Antibody mutations at the surface of a cyanobacterial PIN domain

The antibody Fv covered a patch of helices and loops on a PIN domain-containing protein from Cyanophyceae. This surface combined lysine and arginine side chains with acidic groups, hydrophobic spots and exposed loop backbone. All structures and outcomes described here came from computation, and none was measured experimentally.

Target sequence: MLDTHTFIWYSEGLPNLPNPIRIAIEDADQAYVSIVSLWEIAIKVSLGKLALQADYTTLESGLLSARLTLLPISFDDTVGVISLPSHHRDPFDRILVAQAINLNCPLVSRDSILDAYPVQRSWV

Starting design: VH: EVQLVQSGAEVKKPGSSVKVSCKASGGSFRNYSISWVRQAPGQGLEWMGGIAPTTGLTNYAQKFQGRVTITADESTSTAYMELSSLRSEDTAVYYCAREDEYEEVIDSWGQGTLVTVSS VL: NFMLTQPHSVSESPGKTVTISCTRSSGSIGSSDVYWYQQRPGSAPTTVIYRNDERFSGVPDRFSGSIDSSSNSASLTISGLKTEDEADYYCQSWSWSTFEDVFGGGTKLTVL

In silico complex, binder last:
Amino acid sequence: MLDTHTFIWYSEGLPNLPNPIRIAIEDADQAYVSIVSLWEIAIKVSLGKLALQADYTTLESGLLSARLTLLPISFDDTVGVISLPSHHRDPFDRILVAQAINLNCPLVSRDSILDAYPVQRSWV
Amino acid sequence: EVQLVQSGAEVKKPGSSVKVSCKASGGSFRNYSISWVRQAPGQGLEWMGGIAPTTGLTNYAQKFQGRVTITADESTSTAYMELSSLRSEDTAVYYCAREDEYEEVIDSWGQGTLVTVSS
Amino acid sequence: NFMLTQPHSVSESPGKTVTISCTRSSGSIGSSDVYWYQQRPGSAPTTVIYRNDERFSGVPDRFSGSIDSSSNSASLTISGLKTEDEADYYCQSWSWSTFEDVFGGGTKLTVL
């Protein structure tokens, strides 16, 4: 599963994403992005903190064309957030971690603070 | 390497307005946001607001809402901050800062512009 | 909205370690990323730490950032203190309730 930064860097072809990580995403049987990441992006765009190259309204069709699977939030994902350690409380990161745990998949993220959670973080 | 060059120091009377410019030298504002931060003499940093130059979308601190206007001209790589209804407590150094929108990190600060409000 | 409280000043000898705290008054420190800036007298600020613990380009590895949920605080730690580290240091975080950047009050570091 991609975190929000990884999704932005991947979808826009940015050099911020190391080539080994890009290849790993492209070679994966399943690569996921959460609706939570799209929500976080929408907030940042509305606040003048992010301008995407693509129109925001095209992101869903764009991620499908890139063979990414868009995940909704389940009730079980929200239950999972309750049991997470309280060392890091960013609500976007906490729900992403819970989803990755529930799917039993790695979370692709440069953010080493996520190592405090019971999730496998994947980065070079 | 990008340098942010701000307009020169200004002396203003209470009730007037000031407009400070911030120009990127050797770069652009594409995929950057611009924040404005002020520092009163002997005091800390205070965020005023920011803009995404590509979209023109702005966000202002509640304290300055209605007095501050932030604009950008992407064609000249220049941002502007205008503060109206000046008071003596608006005497400060005004900084612009350029944030890489993809890394969410300020990678450059302007040199600062001293605005002195006196009668 | 919340405040970020820093000590007004800290001092330590060269070669020693100092920690500058940044305590959030309401809501969780972990709800947004924490940033750290250095400002030398008469100069603009410069980025030291971004996104809690990432060092900005050119920042020595003796600078580190951390988050402590139990004290609701962030910390900047500087090991192997040098006289060139003498500056004001500011923490900064984002407010989801007001959609604003919030700076701490600043800490003057003196290297004796």

The prefixes H: and L: mark the binder's heavy and light chains, and target residues have no prefix. Numbering is sequential along each chain and follows no antibody scheme. Each trial was compared with the baseline, the best design up to that point.

Trial 1. H:L57W enlarged a CDR-H2 leucine that rested against S46, and L:Y50F removed the hydroxyl from a framework tyrosine with no consistent target contact. The pair was predicted to weaken binding greatly and was dropped. No reliable bound structure emerged, so there were no new contacts to inspect. Tryptophan may have been too bulky beside S46, but either mutation could have been responsible.

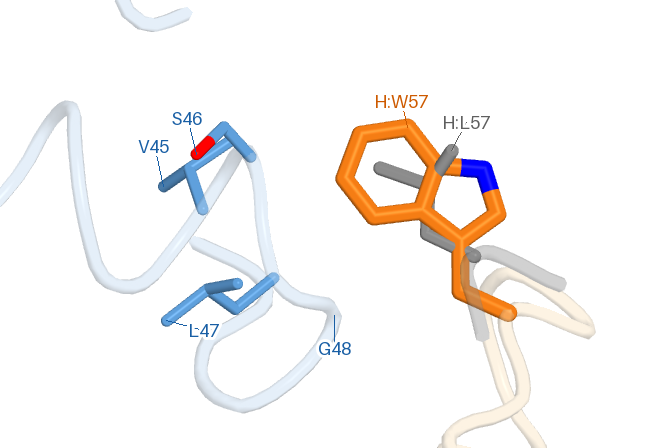
H:L57W near V45, S46, L47 and G48, with the old side chain in gray, the new one in orange and target residues in blue. Here and below, any dashes link polar atoms that lie close in one sampled model; the text follows the consensus of the predictions, so the two can differ.

Trial 2. In CDR-H3, H:E99M replaced a glutamate that grazed K49, while H:E104D shortened one that hydrogen-bonded to H5 and formed a salt bridge with K44. The modelled interaction became much weaker, and the baseline stood. The antibody could not be placed with confidence. Aspartate keeps the charge but may have lacked the reach for H5 and K44, although its effect could not be separated from that of methionine.

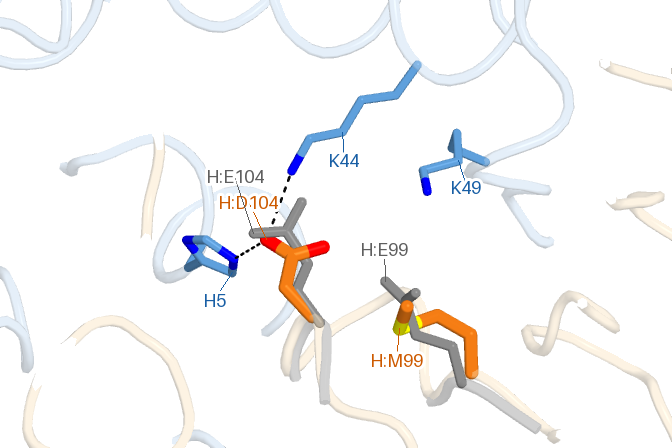
H:E104D and H:E99M with target residues H5, K44 and K49.

Trial 3. H:L57K put a lysine in place of the leucine on S46, and L:F99W enlarged a CDR-L3 ring that lay against L47. Affinity was expected to stay about the same, so neither was kept. The lysine only brushed V45, S46 and G48, the tryptophan still met L47, and L:S69 lost its packing against H87. The larger ring apparently offered little that phenylalanine had not.

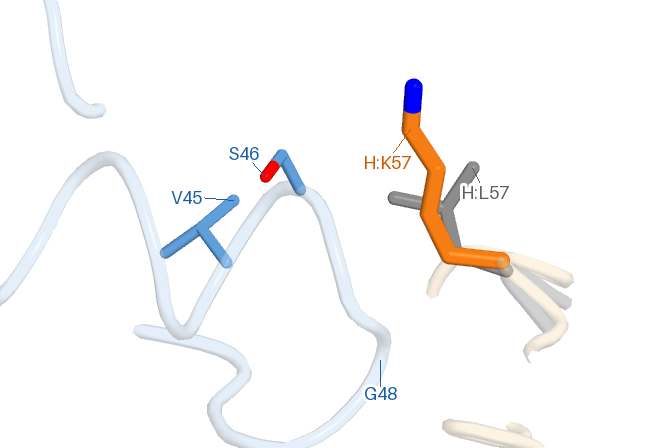
H:L57K beside target residues V45, S46 and G48.

Trial 4. H:E103M removed a CDR-H3 carboxylate that hydrogen-bonded to N16 and paired with R110, while L:S28Q lengthened a CDR-L1 serine touching R89. Together they were expected to reduce affinity sharply and were discarded. The resulting complex was too uncertain to interpret. Methionine cannot form a salt bridge, making the loss of the R110 pairing a plausible cause, though the glutamine may also have contributed.

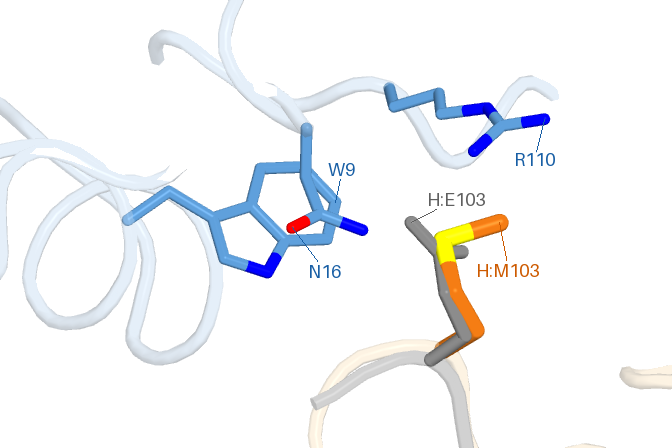
H:E103M with target residues W9, N16 and R110.

Trial 5. The single mutation H:E101H replaced a CDR-H3 glutamate that lay against K49 and L50 and hydrogen-bonded to the A51 backbone. It was predicted to strengthen binding and entered the baseline. Histidine preserved those contacts and added packing against A51. Elsewhere, H:S33 gained a hydrogen bond to the G48 backbone, and H:Y102 lost contact with L50. The ring probably fitted this loop more closely while still supplying a polar partner for its backbone.

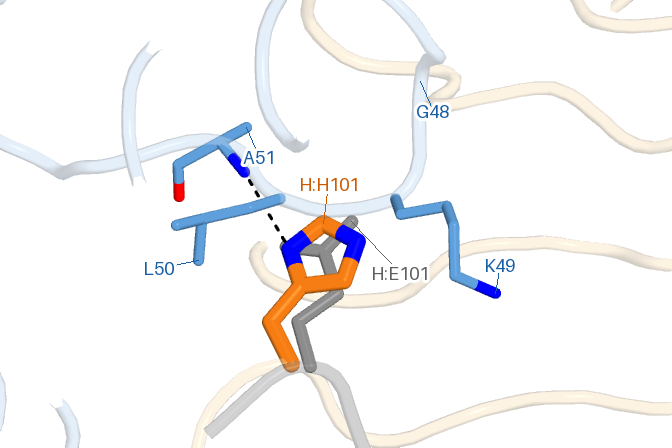
H:E101H along target residues G48, K49, L50 and A51.

Trial 6. H:L57D introduced a short, acidic side chain where leucine touched S46. This made the modelled interaction far weaker, and leucine stayed. No dependable binding arrangement was found. A carboxylate may have been poorly suited to the backbone carbonyl oxygens around S46, since it would repel them and have no hydrogen to donate.

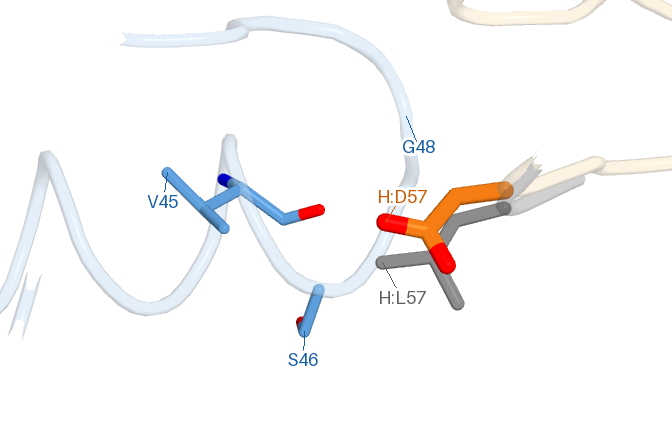
H:L57D near target residues V45, S46 and G48.

Trial 7. H:R30Y exchanged a CDR-H1 arginine, which had no lasting contact with the target, for tyrosine. Predicted binding was essentially unchanged, and the mutation was set aside. The ring reached Q53, while the bond between H:S33 and G48 disappeared. The gain and loss may have offset each other, or both may have mattered little.

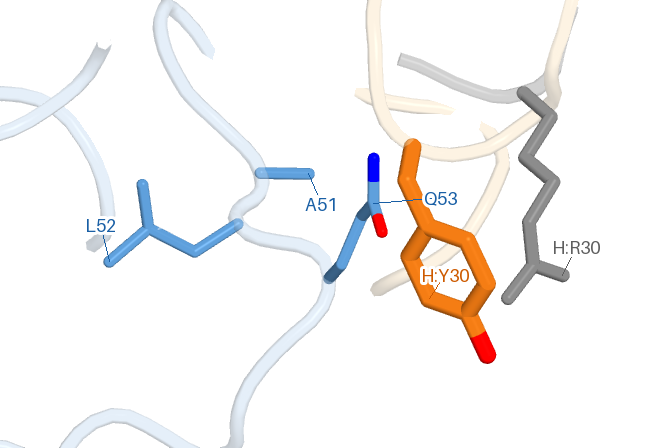
H:R30Y near A51, L52 and Q53, with the previous binder superimposed on the new pose.

Trial 8. H:L57K again replaced the leucine against S46, this time with L:F99G, which removed the ring resting on L47. The combination was expected to enhance affinity, and both mutations were carried forward. Lysine hydrogen-bonded to the S46 backbone and lay against G48, while the glycine backbone bonded to K49. L:W94 and L:W96 gained packing against K44, although the contacts of H:S33 with G48, H:N59 with L47 and L:G30 with R89 were lost. Removing the ring may have let CDR-L3 settle differently. The contrast with trial 3 suggested a role for glycine, but the baseline had also changed, so neither mutation could take sole credit.

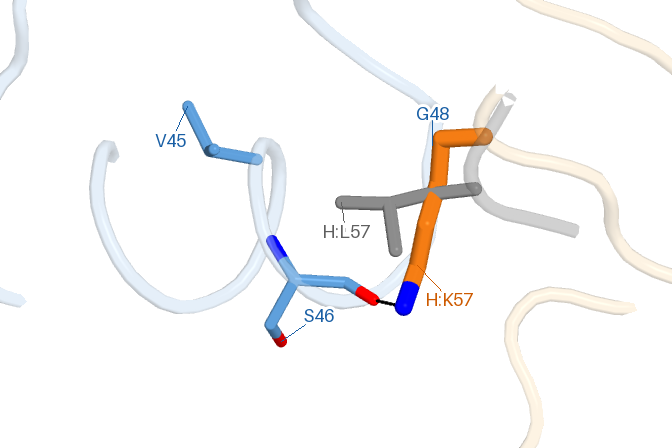
H:L57K with target residues V45, S46 and G48.

Trial 9. H:Y102F removed the hydroxyl from a CDR-H3 tyrosine that touched I8, E12 and L14, hydrogen-bonded to E12 and Q53, and bonded through its backbone to W9. L:D53N neutralized a CDR-L2 aspartate lying against I113 and near the similarly charged D111. The modelled interaction held roughly steady, and the baseline was retained. Phenylalanine kept I8, L14 and W9 and reached L50, but lost the E12 and Q53 bonds. Asparagine only skimmed S112 and I113, and L:G30 lost its backbone bond to D90. Either the hydroxyl was dispensable, or new packing and reduced repulsion made up for it.

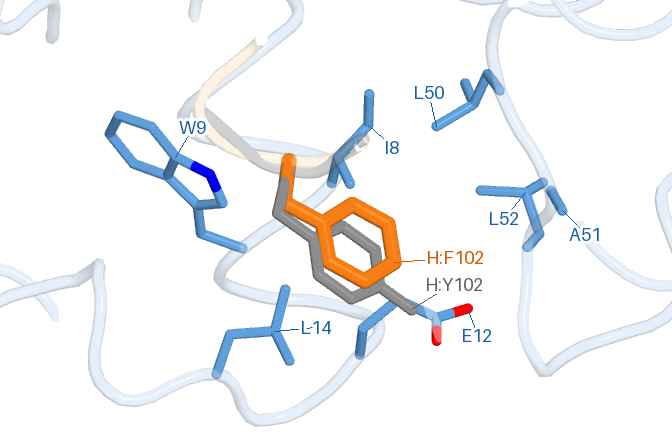
H:Y102F among target residues including I8, W9, E12, L14 and L50.

Trial 10. H:Y102L put a branched side chain in place of the same ring on I8, E12 and L14. It came with L:G30F, at a CDR-L1 glycine whose backbone bonded to that of D90. A large loss of affinity was predicted, and both were rejected. Leucine retained L14 and the backbone bond to W9 but lost I8, E12 and Q53. The new phenylalanine lay against H87, H88 and R89 without the D90 bond, and H:E103 gained packing against N16. Leucine may have filled the aromatic site poorly, or replacing glycine may have strained CDR-L1.

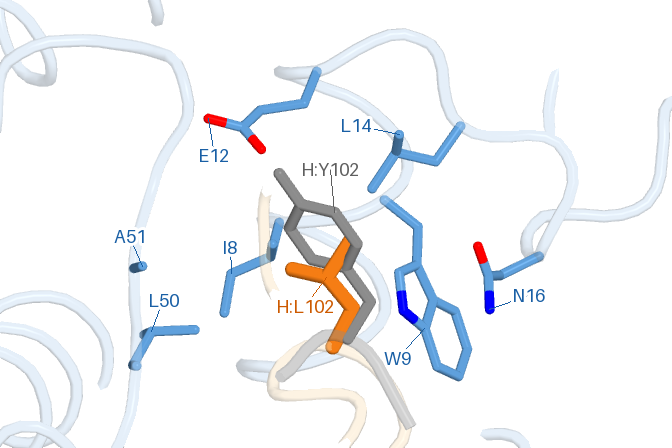
H:Y102L among target residues including I8, W9, E12, L14 and N16.

Trial 11. H:R30Y was applied to the current baseline, where the arginine still lacked a stable target contact. No appreciable change in affinity was expected, so arginine remained. Tyrosine again met Q53, while H:Y102 lost its hydrogen bond to that residue and L:S69 gained contact with S86. As in trial 7, reaching Q53 seemed to bring no net benefit.

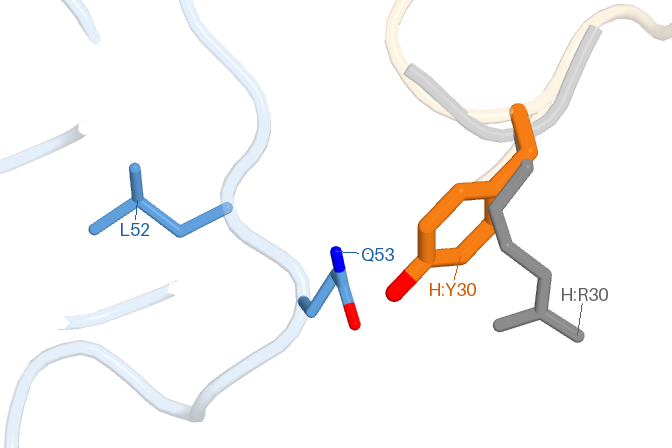
H:R30Y beside target residues L52 and Q53.

Trial 12. H:E103A truncated the glutamate that engaged N16 and R110, and L:S95D added a charge at a CDR-L3 position with no regular target contact. These mutations were predicted to weaken binding severely and were not kept. Alanine made only glancing contact with N16, the aspartate found no steady partner, and H:E104 gained packing against H5. Together with trial 4, this suggested that the H:E103 carboxylate mattered, although neither trial changed it alone.

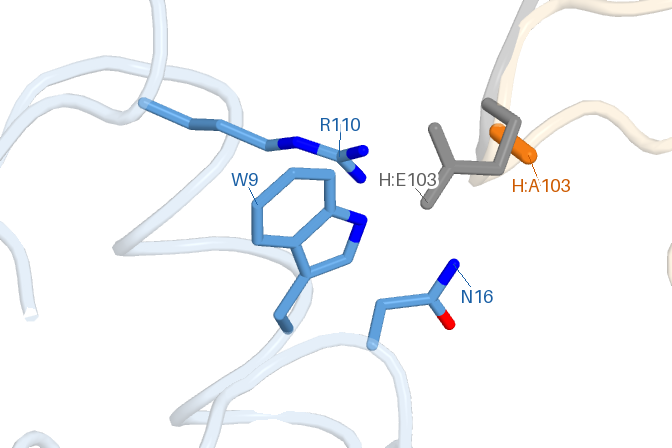
H:E103A with target residues W9, N16 and R110.

Trial 13. H:F29S in CDR-H1 and H:E99R in CDR-H3 changed residues that had no persistent target contact in the baseline. The modelled interaction grew stronger, and both were adopted. Serine also made no steady contact, whereas arginine lay along K49 and hydrogen-bonded to its backbone. A long hydrogen-bond donor may have suited this spot despite the nearby positive charge, though an indirect effect of serine on loop shape remained possible.

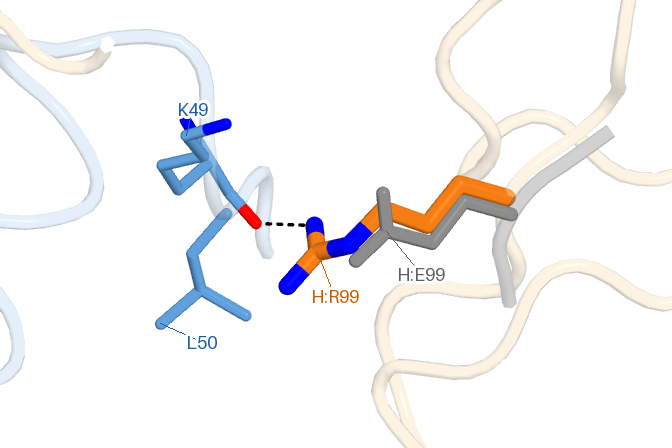
H:E99R beside target residues K49 and L50.

Trial 14. H:T54W enlarged a CDR-H2 threonine that lightly touched A51, and L:W94D replaced a CDR-L3 tryptophan resting against K44 and K49. The pair was expected to reduce affinity, leaving the baseline in place. The new tryptophan scarcely reached L52 and Q53, while aspartate formed a salt bridge with K49 but gave up the packing. The charge pair probably did not repay the loss of a broad ring against the lysines, although H:T54W may have shared the cost.

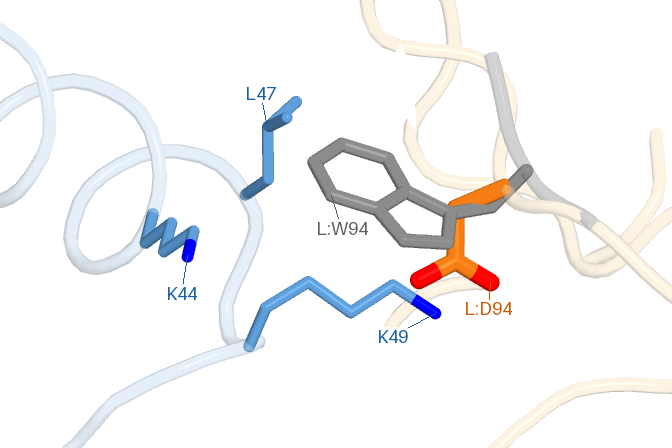
L:W94D with target residues K44, L47 and K49.

The best design overall came from trial 13 and carried H:F29S, H:L57K, H:E99R, H:E101H and L:F99G. It was predicted to bind far more strongly than the starting design, and its interface was modelled with confidence.

Final design: VH: EVQLVQSGAEVKKPGSSVKVSCKASGGSSRNYSISWVRQAPGQGLEWMGGIAPTTGKTNYAQKFQGRVTITADESTSTAYMELSSLRSEDTAVYYCARRDHYEEVIDSWGQGTLVTVSS VL: NFMLTQPHSVSESPGKTVTISCTRSSGSIGSSDVYWYQQRPGSAPTTVIYRNDERFSGVPDRFSGSIDSSSNSASLTISGLKTEDEADYYCQSWSWSTGEDVFGGGTKLTVL

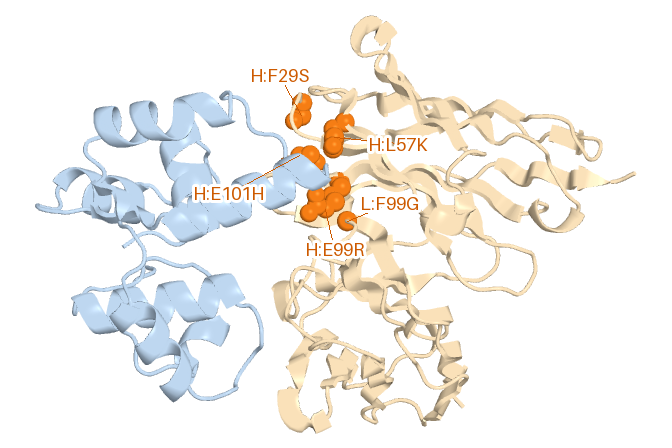
The whole final complex, with the target in pale blue, the binder in pale orange and side chains that differ from the start as orange spheres.

The predictions favored hydrogen bonds to the target backbone from S46 to A51, supplied by H:K57, H:R99 and H:H101, with the histidine supported most directly. Around the target's K44 and K49, they favored a design with aromatic packing from L:W94 and L:W96, acidic partners at H:E104 and L:D101, and a backbone bond from the small L:G99. Elsewhere, the preferred designs kept an aromatic ring such as H:Y102 against I8 and L14, and glutamates at H:E103 and L:E54 facing R110.

The clearest thing to avoid was aspartate in place of H:L57. Paired mutations also argued, less directly, against tryptophan there, shortening H:E104, removing the charge of H:E103, giving up the rings of H:Y102 or L:W94, and adding bulk at L:G30.